# Mutating an antibody Fv against a TF-B3 domain-containing protein

The target is a TF-B3 domain-containing protein from Salicaceae: MEQVAMEKALSKSDATNNRMELPMESLRNFPIPDGQNYFEFVAMDTVDRPWEFKVSTRNEGKYKKPWMSGQWGSYAHEKGLKKGDRVKLIMQVEGNGVRSYRITAERNLAMGIWIPVEDFAS

The starting Fv, numbered sequentially along VH and along VL, is: VH: EVQLVQSGAEVKKPGASVKVSCKASGYTSLIGPIHWVRQAPGQGLEWIGYIIPNFDKTTYRRKFQGRVTMTADTSTSTVYMELSSLRSEDTAVYYCARLFFGDGDGGAFDYWGQGTLVTVSS VL: DVQVTQSPSSLSASVGDRVTITCRSSQSVSYYNGINRLSWYLHKPGKAPQLLIYEASTRASGVPDRFSGSGSGTDFTLTISSLQPEDFATYYCQQNNGQTYTFGQGTKVEIK

Backbone model:
Amino acid sequence: MEQVAMEKALSKSDATNNRMELPMESLRNFPIPDGQNYFEFVAMDTVDRPWEFKVSTRNEGKYKKPWMSGQWGSYAHEKGLKKGDRVKLIMQVEGNGVRSYRITAERNLAMGIWIPVEDFAS
Amino acid sequence: EVQLVQSGAEVKKPGASVKVSCKASGYTSLIGPIHWVRQAPGQGLEWIGYIIPNFDKTTYRRKFQGRVTMTADTSTSTVYMELSSLRSEDTAVYYCARLFFGDGDGGAFDYWGQGTLVTVSS
Amino acid sequence: DVQVTQSPSSLSASVGDRVTITCRSSQSVSYYNGINRLSWYLHKPGKAPQLLIYEASTRASGVPDRFSGSGSGTDFTLTISSLQPEDFATYYCQQNNGQTYTFGQGTKVEIK
């Protein structure tokens, strides 16, 4: 079953740093194993290029502060992402419980018209 | 944590093929790439390529294109590397490995299998 | 394709010596954010390679502080400040440009 695992409009720091702040409600879709504070996975982009990501948590008092790192900085840089771009991770849970991820990024041209960021490169 | 366990040593004649296995454990799925690296006697480490098991996606170093085939069996958390048309120069220890990422996106191989010796001799 | 060259190919040293190994990449491994995609490994016969340094200068977990890495762009150095008996091994640098993974030829550190 395919579902949106994470969706956000990027902040400036998300687009320029080596990591992106993960929405707290999205954390359930990146199951961190017991005994560690991170979950590693691959997401395929819209041109079938693989990207390795890591979702991590750190306690800030009684709250977790999740973020995504790994090749996030590379992805943001190579896709030319900027503040306001919309990033989605799409998850499919296989019959054996394994999660497969895809990543898309879109830019608002005008008035809620979103197009893939890759279309700006051609 | 990831543990990678490889199949035992092999002795082959020139022109034959060899298939080495690498079973992952402690990693809840084979959703990340598994890389293969070899070391021939008196030589350095040489990267061969990787497979992304969930997507059945492979990338091979150009030198090995056409002679190497990587496959995966996600039900047993096992990947395979098959090298065909063996020559004496293919005598080496073959390792499977996974990347580790720190805070940046400059991944490095921190998870290694124990190695599999493949000997090609008349 | 990126080529990676180590120097020296071998050296002889005594316990307590300071050892320096250099690594040169044919292309800059410095990424857009200043991170150098270069790592160092220790390899002993019969054992899997062990990661020592990643991102040019960061020690991997559990690696003693006598190991340090430095450099940027194309030129990198691994330094062992005081060689110990367990440090006699072959050392490799390795670049990762996101597409290919290239190891240097190796530097064998032998007991004098």
């Amino acid at each position: 079953m395919e579902q949106v695992a994470m969706e956000k409009a990027l902040s400036k720091s998300d687009a320029t740093n080596n990591r992106m702040e993960l929405p707290m409600e999205s954390l359930r879709n990146f199951p961190i194993p017991d005994g560690q504070n991170y979950f590693e996975f691959v997401a395929m982009d819209t041109v079938d290029r693989p990207w390795e990501f890591k979702v991590s948590t750190r306690n800030e008092g009684k709250y977790k502060k999740p973020w995504m790192s790994g090749q996030w900085g590379s992805y943001a840089h190579e896709k030319g992402l900027k503040k306001g771009d919309r990033v989605k991770l799409i998850m499919q849970v296989e019959g054996n419980g394994v999660r497969s991820y895809r990543i898309t990024a879109e830019r608002n041209l005008a008035m809620g018209i979103w197009i893939p960021v890759e279309d700006f490169a051609s | 944590e990831v543990q990678l366990v490889q199949s035992g040593a092999e002795v082959k004649k020139p022109g034959a093929s060899v298939k080495v296995s690498c079973k992952a454990s402690g990693y809840t799925s084979l959703i990340g790439p598994i890389h293969w690296v070899r070391q021939a006697p008196g030589q350095g480490l040489e990267w061969i390529g990787y497979i992304i098991p969930n997507f059945d996606k492979t990338t091979y170093r150009r030198k090995f294109q056409g002679r190497v085939t990587m496959t995966a069996d996600t039900s047993t958390s096992t990947v395979y590397m098959e090298l065909s048309s063996l020559r004496s120069e293919d005598t080496a220890v073959y390792y499977c490995a996974r990347l580790f990422f720190g805070d940046g996106d400059g991944g490095a191989f921190d998870y290694w299998g124990q190695g599999t010796l493949v000997t090609v001799s008349s | 394709d990126v080529q990676v060259t180590q120097s020296p190919s071998s050296l002889s040293a005594s316990v307590g010596d300071r050892v320096t190994i250099t690594c040169r990449s044919s292309q800059s491994v410095s990424y857009y954010n200043g991170i150098n995609r270069l790592s160092w490994y220790l390899h002993k016969p019969g054992k899997a390679p062990q990661l020592l340094i990643y991102e040019a200068s960061t020690r991997a977990s559990g690696v003693p502080d006598r190991f340090s890495g430095s450099g940027s762009g194309t030129d990198f150095t691994l330094t062992i400040s005081s060689l110990q008996p367990e440090d006699f091994a072959t050392y490799y640098c390795q670049q990762n440009n996101g597409q290919t993974y290239t190891f240097g030829q190796g530097t064998k550190v032998e007991i004098k």

All structures and outcomes here are computed rather than measured, so real binding may differ.

## Trial 1: VH Gly32 to Asn, VH Gly102 to Arg, VL Tyr32 to Val

VH Gly32 and Gly102 graze target Val42 and Lys54, respectively. VL Tyr32 rests against target Gly73 and His77 and hydrogen-bonds to the Gly73 backbone. With these mutations, how would the binder fare against the starting design?

Likely far worse. The variant cannot be placed reliably on the target, so the cause is unclear. The starting design remains the parent sequence.

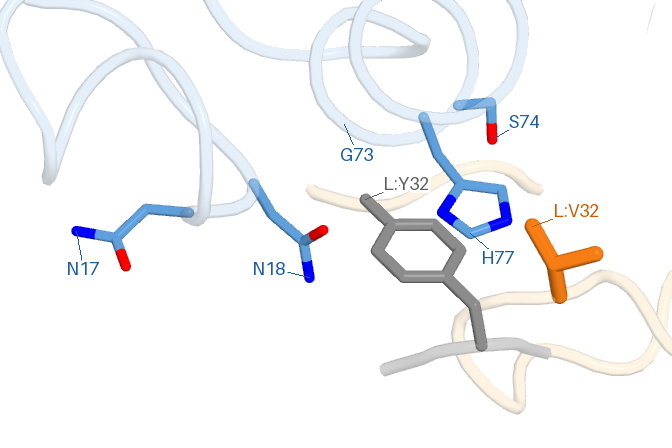
VL Tyr32 to Val is shown near target Gly73 and His77, with the old side chain gray, the new one orange and target residues blue. Here and below, any dashes link polar atoms that lie close in one sampled model; a bond that most other predictions lack is treated as absent in the text.

## Trial 2: VH Ile31 to Leu, VH Gly32 to Leu

VH Ile31 only brushes target Glu40, Phe41 and Val42, and VH Gly32 just reaches Val42. Is predicted binding worse or better with leucines here?

Better, and both join the parent sequence. VH Leu31 lies against target Phe39 and Phe41 and makes a backbone-to-backbone hydrogen bond with Val42, while VH Leu32 meets target Glu40 and Phe41. Together they probably fit this largely hydrophobic strand more closely.

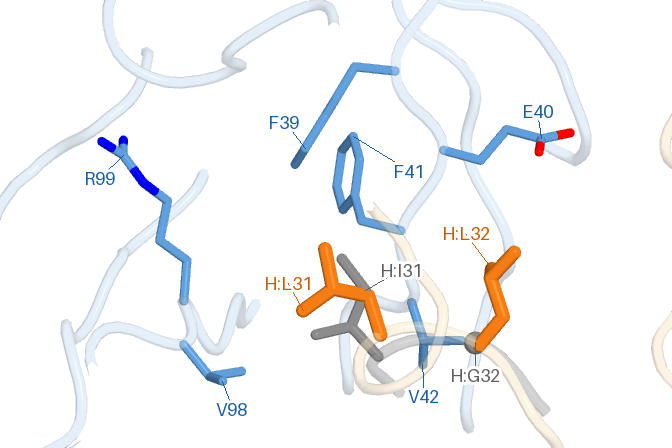
VH Ile31 to Leu and Gly32 to Leu are shown with target Phe39 through Val42.

## Trial 3: VH Leu32 to Tyr, VH Phe101 to Asn, VH Asp105 to Leu

VH Leu32 contacts target Glu40 and Phe41, and VH Phe101 contacts target Glu52. VH Asp105 touches target Gln71 and hydrogen-bonds to Ser74. Is this variant's predicted binding weaker or stronger than that of the parent sequence?

Much weaker, most likely. The pose changes: VH Tyr32 hydrogen-bonds to target Glu52, VH Asn101 bonds to target Arg49 and the Pro50 backbone, and VH Leu105 finds no lasting partner. The new bonds apparently cannot make up for the original fit.

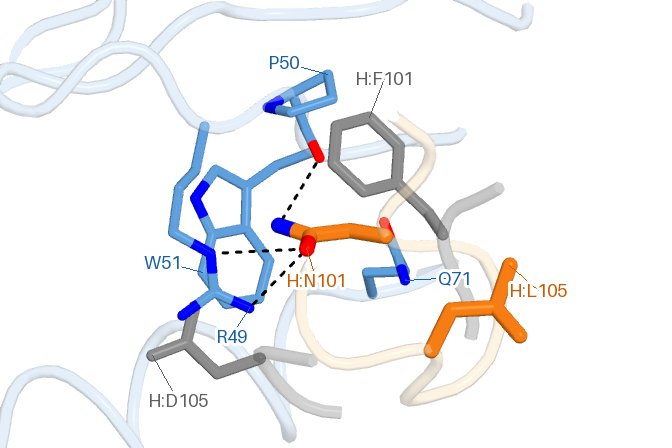
VH Phe101 to Asn and Asp105 to Leu are shown with target Arg49, Pro50 and Gln71, the old binder laid onto the new pose.

## Trial 4: VH Tyr27 to Leu, VL Tyr32 to Phe

VH Tyr27 touches target Pro33 and Phe39 and hydrogen-bonds to Gln36. VL Tyr32 lies against target Gly73, Ser74 and His77, bonding to the Gly73 and Ser74 backbones. Is this variant predicted to improve on the parent sequence?

No, it is roughly equal and is not kept. VH Leu27 retains target Pro33, and VL Phe32 retains target Gly73 and His77. The tyrosines' hydrogen bonds seem dispensable, though a bond gained between VL Asn33 and target Asn18 may compensate.

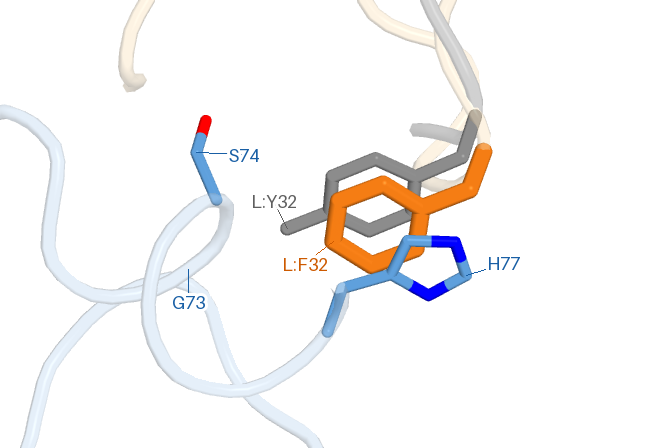
VL Tyr32 to Phe is shown with target Gly73, Ser74 and His77.

## Trial 5: VH Leu32 to Tyr, VH Asp105 to Asn, VL Tyr31 to Met

VH Leu32 sits on target Glu40 and Phe41, VH Asp105 hydrogen-bonds to target Ser74, and VL Tyr31 bonds to target Glu78. How would a binder carrying these mutations fare?

Likely far worse than the parent sequence. No dependable binding arrangement emerges, so contacts cannot explain the loss.

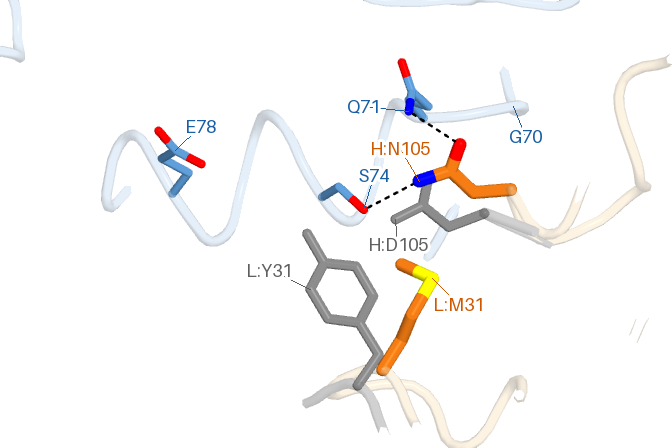
VH Asp105 to Asn and VL Tyr31 to Met are shown with target Gln71, Ser74 and Glu78.

## Trial 6: VH Tyr27 to Ser

VH Tyr27 still contacts target Pro33, Gln36 and Phe39. Is binding expected to be worse or better with serine?

Better, and the mutation is carried forward. VH Ser27 merely grazes target Pro33. Elsewhere, VL Arg37 gains a hydrogen bond to target Ser74 as VL Tyr32 loses contact with that residue. The local contacts do not explain the gain; a smaller side chain may let the Fv settle differently.

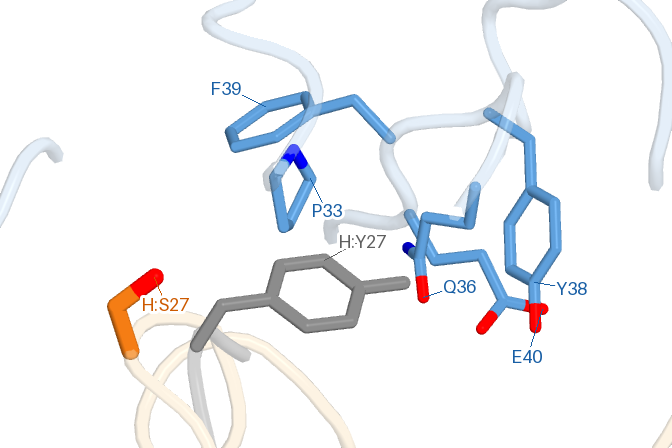
VH Tyr27 to Ser is shown with target Pro33, Gln36 and Phe39.

## Trial 7: VH Thr28 to Val, VL Tyr31 to His, VL Tyr32 to Lys

VH Thr28 touches target Phe39, while the VL tyrosines cover target Gly73, Ser74, His77 and Glu78. Are these mutations expected to weaken binding or strengthen it?

Weaken it greatly, most likely. VH Val28 loses steady contact, VL His31 only skims the target, and VL Lys32 keeps just target His77. Lost aromatic packing and hydrogen bonds along this helix may contribute.

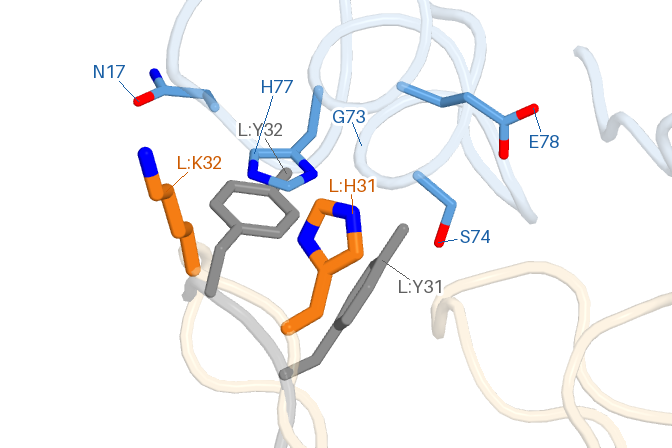
VL Tyr31 to His and Tyr32 to Lys are shown with target Gly73, Ser74, His77 and Glu78.

## Trial 8: VH Ser27 to Tyr, VH Pro33 to Lys, VL Asn97 to Asp

VH Ser27 grazes target Pro33, VH Pro33 rests on target Val42 and Glu52, and VL Asn97 has no stable contact. Is this variant predicted to be an improvement?

Yes, and it becomes the parent sequence. VH Lys33 lies against target Pro50 and Glu52, VH Tyr27 makes only glancing contacts, and VL Asp97 stays unengaged. VH Asp103 gains a salt bridge to target Lys54. A positive charge near target Glu52 may help, but no mutation can be credited alone.

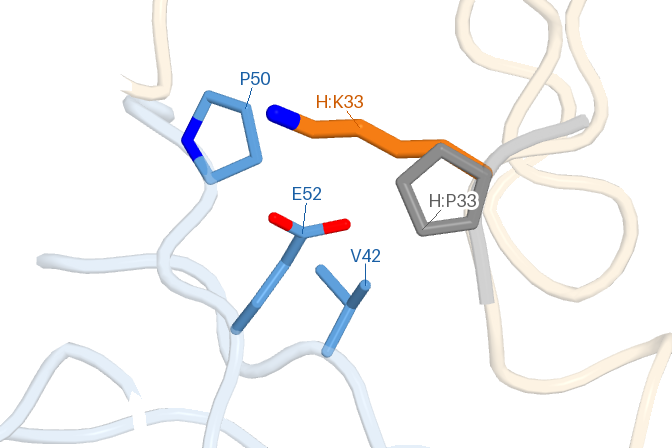
VH Pro33 to Lys is shown with target Val42, Pro50 and Glu52.

## Trial 9: VH Phe55 to Tyr, VL Tyr32 to Gly, VL Gln99 to Thr

VH Phe55 contacts target Met44 and Ser100, VL Tyr32 covers target Gly73, Ser74 and His77, and VL Gln99 brushes target Arg49. How would this variant compare with the parent sequence?

Likely worse. VH Tyr55 adds hydrogen bonds to the backbones of target Val42 and Tyr101, but VL Gly32 hardly reaches target His77 and VL Thr99 holds no contact. Removing the ring from the helix may outweigh the added bonds.

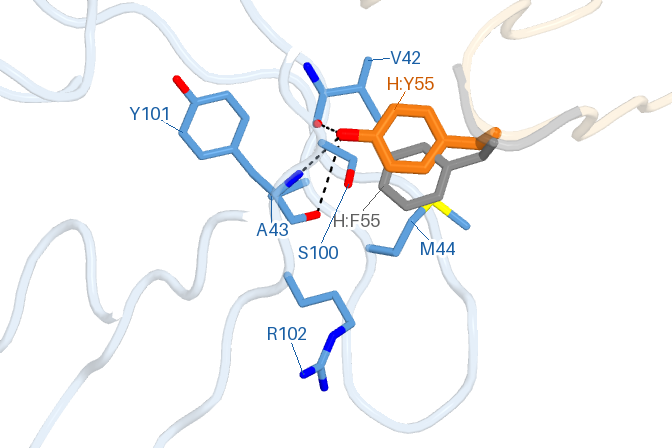
VH Phe55 to Tyr is shown with target Val42, Met44, Ser100 and Tyr101.

## Trial 10: VH Ile52 to Phe, VH Arg98 to Ser, VH Asp105 to Lys

VH Ile52 touches target Val42 and Pro50, VH Arg98 forms a salt bridge with target Glu40, and VH Asp105 hydrogen-bonds to target Ser74. Is modelled binding worse or better after these mutations?

Far worse, with no trustworthy placement on the target. Added bulk, a lost salt bridge and a reversed charge are all plausible causes.

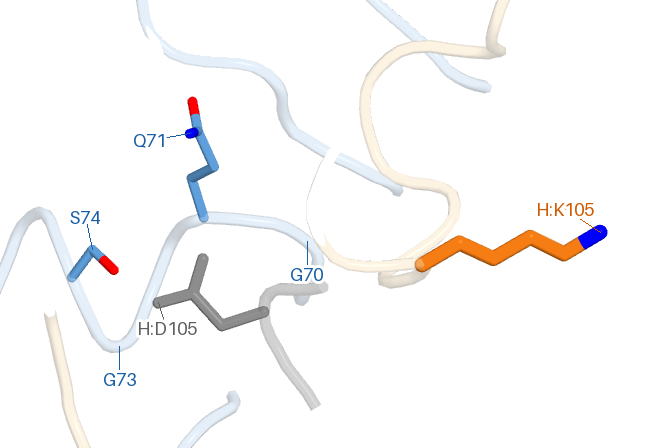
VH Asp105 to Lys is shown near target Gln71 and Ser74, the variant laid onto the earlier design's pose.

## Trial 11: VH Tyr27 to Leu, VH Phe55 to Leu

VH Tyr27 skims target Pro31, Phe39, Val98 and Arg99, and VH Phe55 rests on target Met44 and Ser100. Would leucines make predicted binding weaker or stronger?

Weaker, most likely. VH Leu27 has no lasting contact, and VH Leu55 keeps only target Met44, although VH Lys57 gains a salt bridge to target Asp48. Leucine may cover this patch less well than phenylalanine.

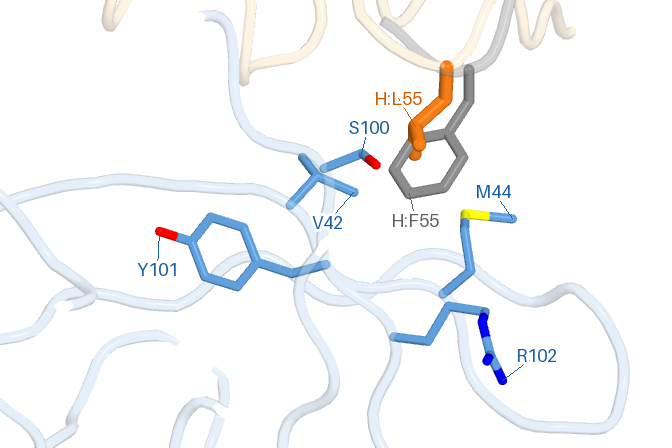
VH Phe55 to Leu is shown with target Met44 and Ser100.

## Trial 12: VH Tyr50 to Leu, VH Asp105 to Asn, VL Tyr32 to Phe

VH Tyr50 grazes target Pro50, VH Asp105 bonds to the side chain and backbone of target Ser74, and VL Tyr32 covers target Gly73, Ser74 and His77. Is an improvement on the parent sequence predicted?

No, a large step backward. VL Phe32 preserves the packing, but VH Leu50 loses touch, and VH Asn105 gives up the backbone bond while meeting target Gln71. Aspartate's charge may suit this spot better than a neutral amide, though that mutation is not isolated.

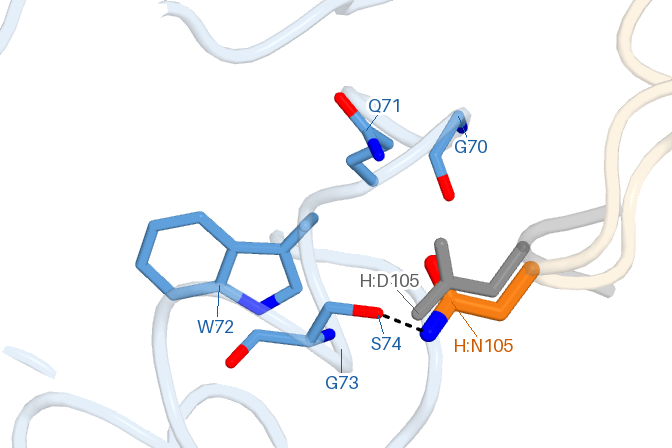
VH Asp105 to Asn is shown with target Gln71 and Ser74.

## Trial 13: VH Thr28 to Ile, VH Phe55 to Tyr, VL Gly98 to Pro

VH Thr28 brushes target Pro33, VH Phe55 contacts target Met44 and Ser100, and VL Gly98 just reaches target Gln71. How would the binder fare with these mutations?

Likely far worse than the parent sequence. VH Tyr55 again bonds to the backbones of target Val42 and Tyr101, while VH Ile28 and VL Pro98 hold no contact. The contacts do not explain so large a drop; proline might distort its loop.

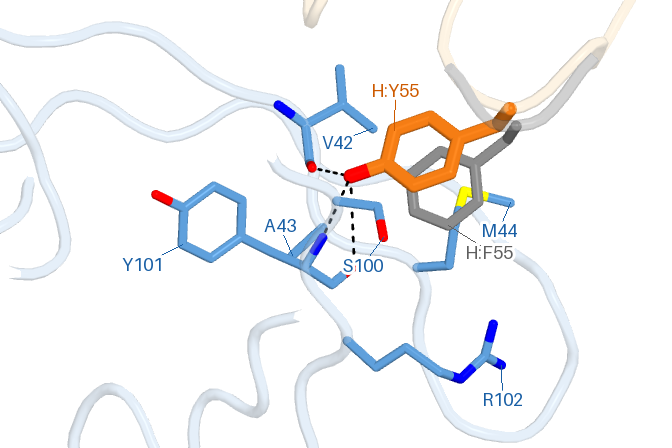
VH Phe55 to Tyr is shown beside target Val42, Met44 and Tyr101.

## Trial 14: VL Gly98 to Ser

VL Gly98 lightly touches target Gln71. Is predicted binding worse or better with serine?

Neither; it is about the same, and the parent sequence stays. VL Ser98 hydrogen-bonds to target Gln71, perhaps only replacing bonds to water.

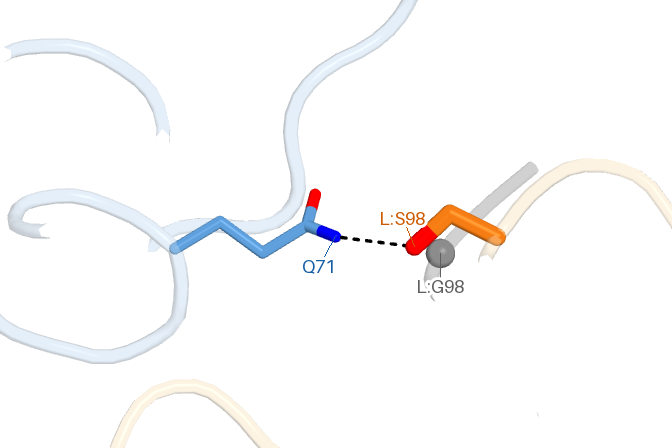
VL Gly98 to Ser is shown with target Gln71.

## What the target wants from a binder

The best design comes from trial 8 and is predicted to bind far better than the start. It carries VH Ile31 to Leu, Gly32 to Leu and Pro33 to Lys, plus VL Asn97 to Asp: VH: EVQLVQSGAEVKKPGASVKVSCKASGYTSLLLKIHWVRQAPGQGLEWIGYIIPNFDKTTYRRKFQGRVTMTADTSTSTVYMELSSLRSEDTAVYYCARLFFGDGDGGAFDYWGQGTLVTVSS VL: DVQVTQSPSSLSASVGDRVTITCRSSQSVSYYNGINRLSWYLHKPGKAPQLLIYEASTRASGVPDRFSGSGSGTDFTLTISSLQPEDFATYYCQQNDGQTYTFGQGTKVEIK

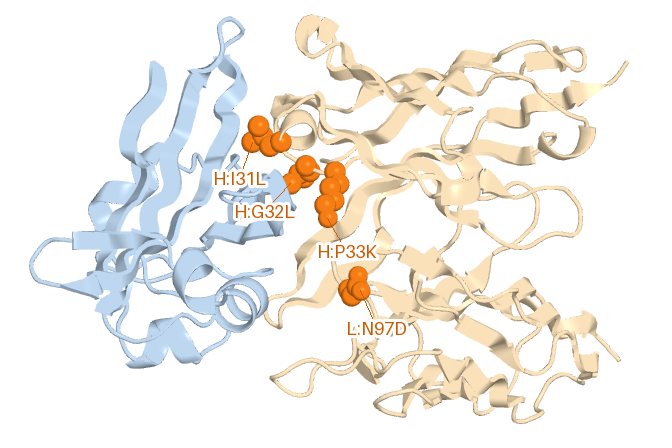
The final complex shows the target in pale blue and the binder in pale orange, with side chains that differ from the start as orange spheres.

Along the target's strands, the predictions favor leucines at VH 31 and 32 against target Phe39 to Val42, and phenylalanine at VH 55 against target Met44 and Ser100. VH Lys33 and Phe101 meet target Glu52, while VH Arg98 and Asp103 pair with the opposite charges of target Glu40 and Lys54. At the helix, the predictions favor aspartate at VH 105 bonding to target Ser74, and an aromatic ring at VL 32 against target Gly73 and His77.

The predictions disfavor variants that replace VH Asp105 or Phe55, put tyrosine at VH 32, or remove the ring at VL 32, although these changes always come with others. An added hydrogen bond alone is no assurance of better predicted binding.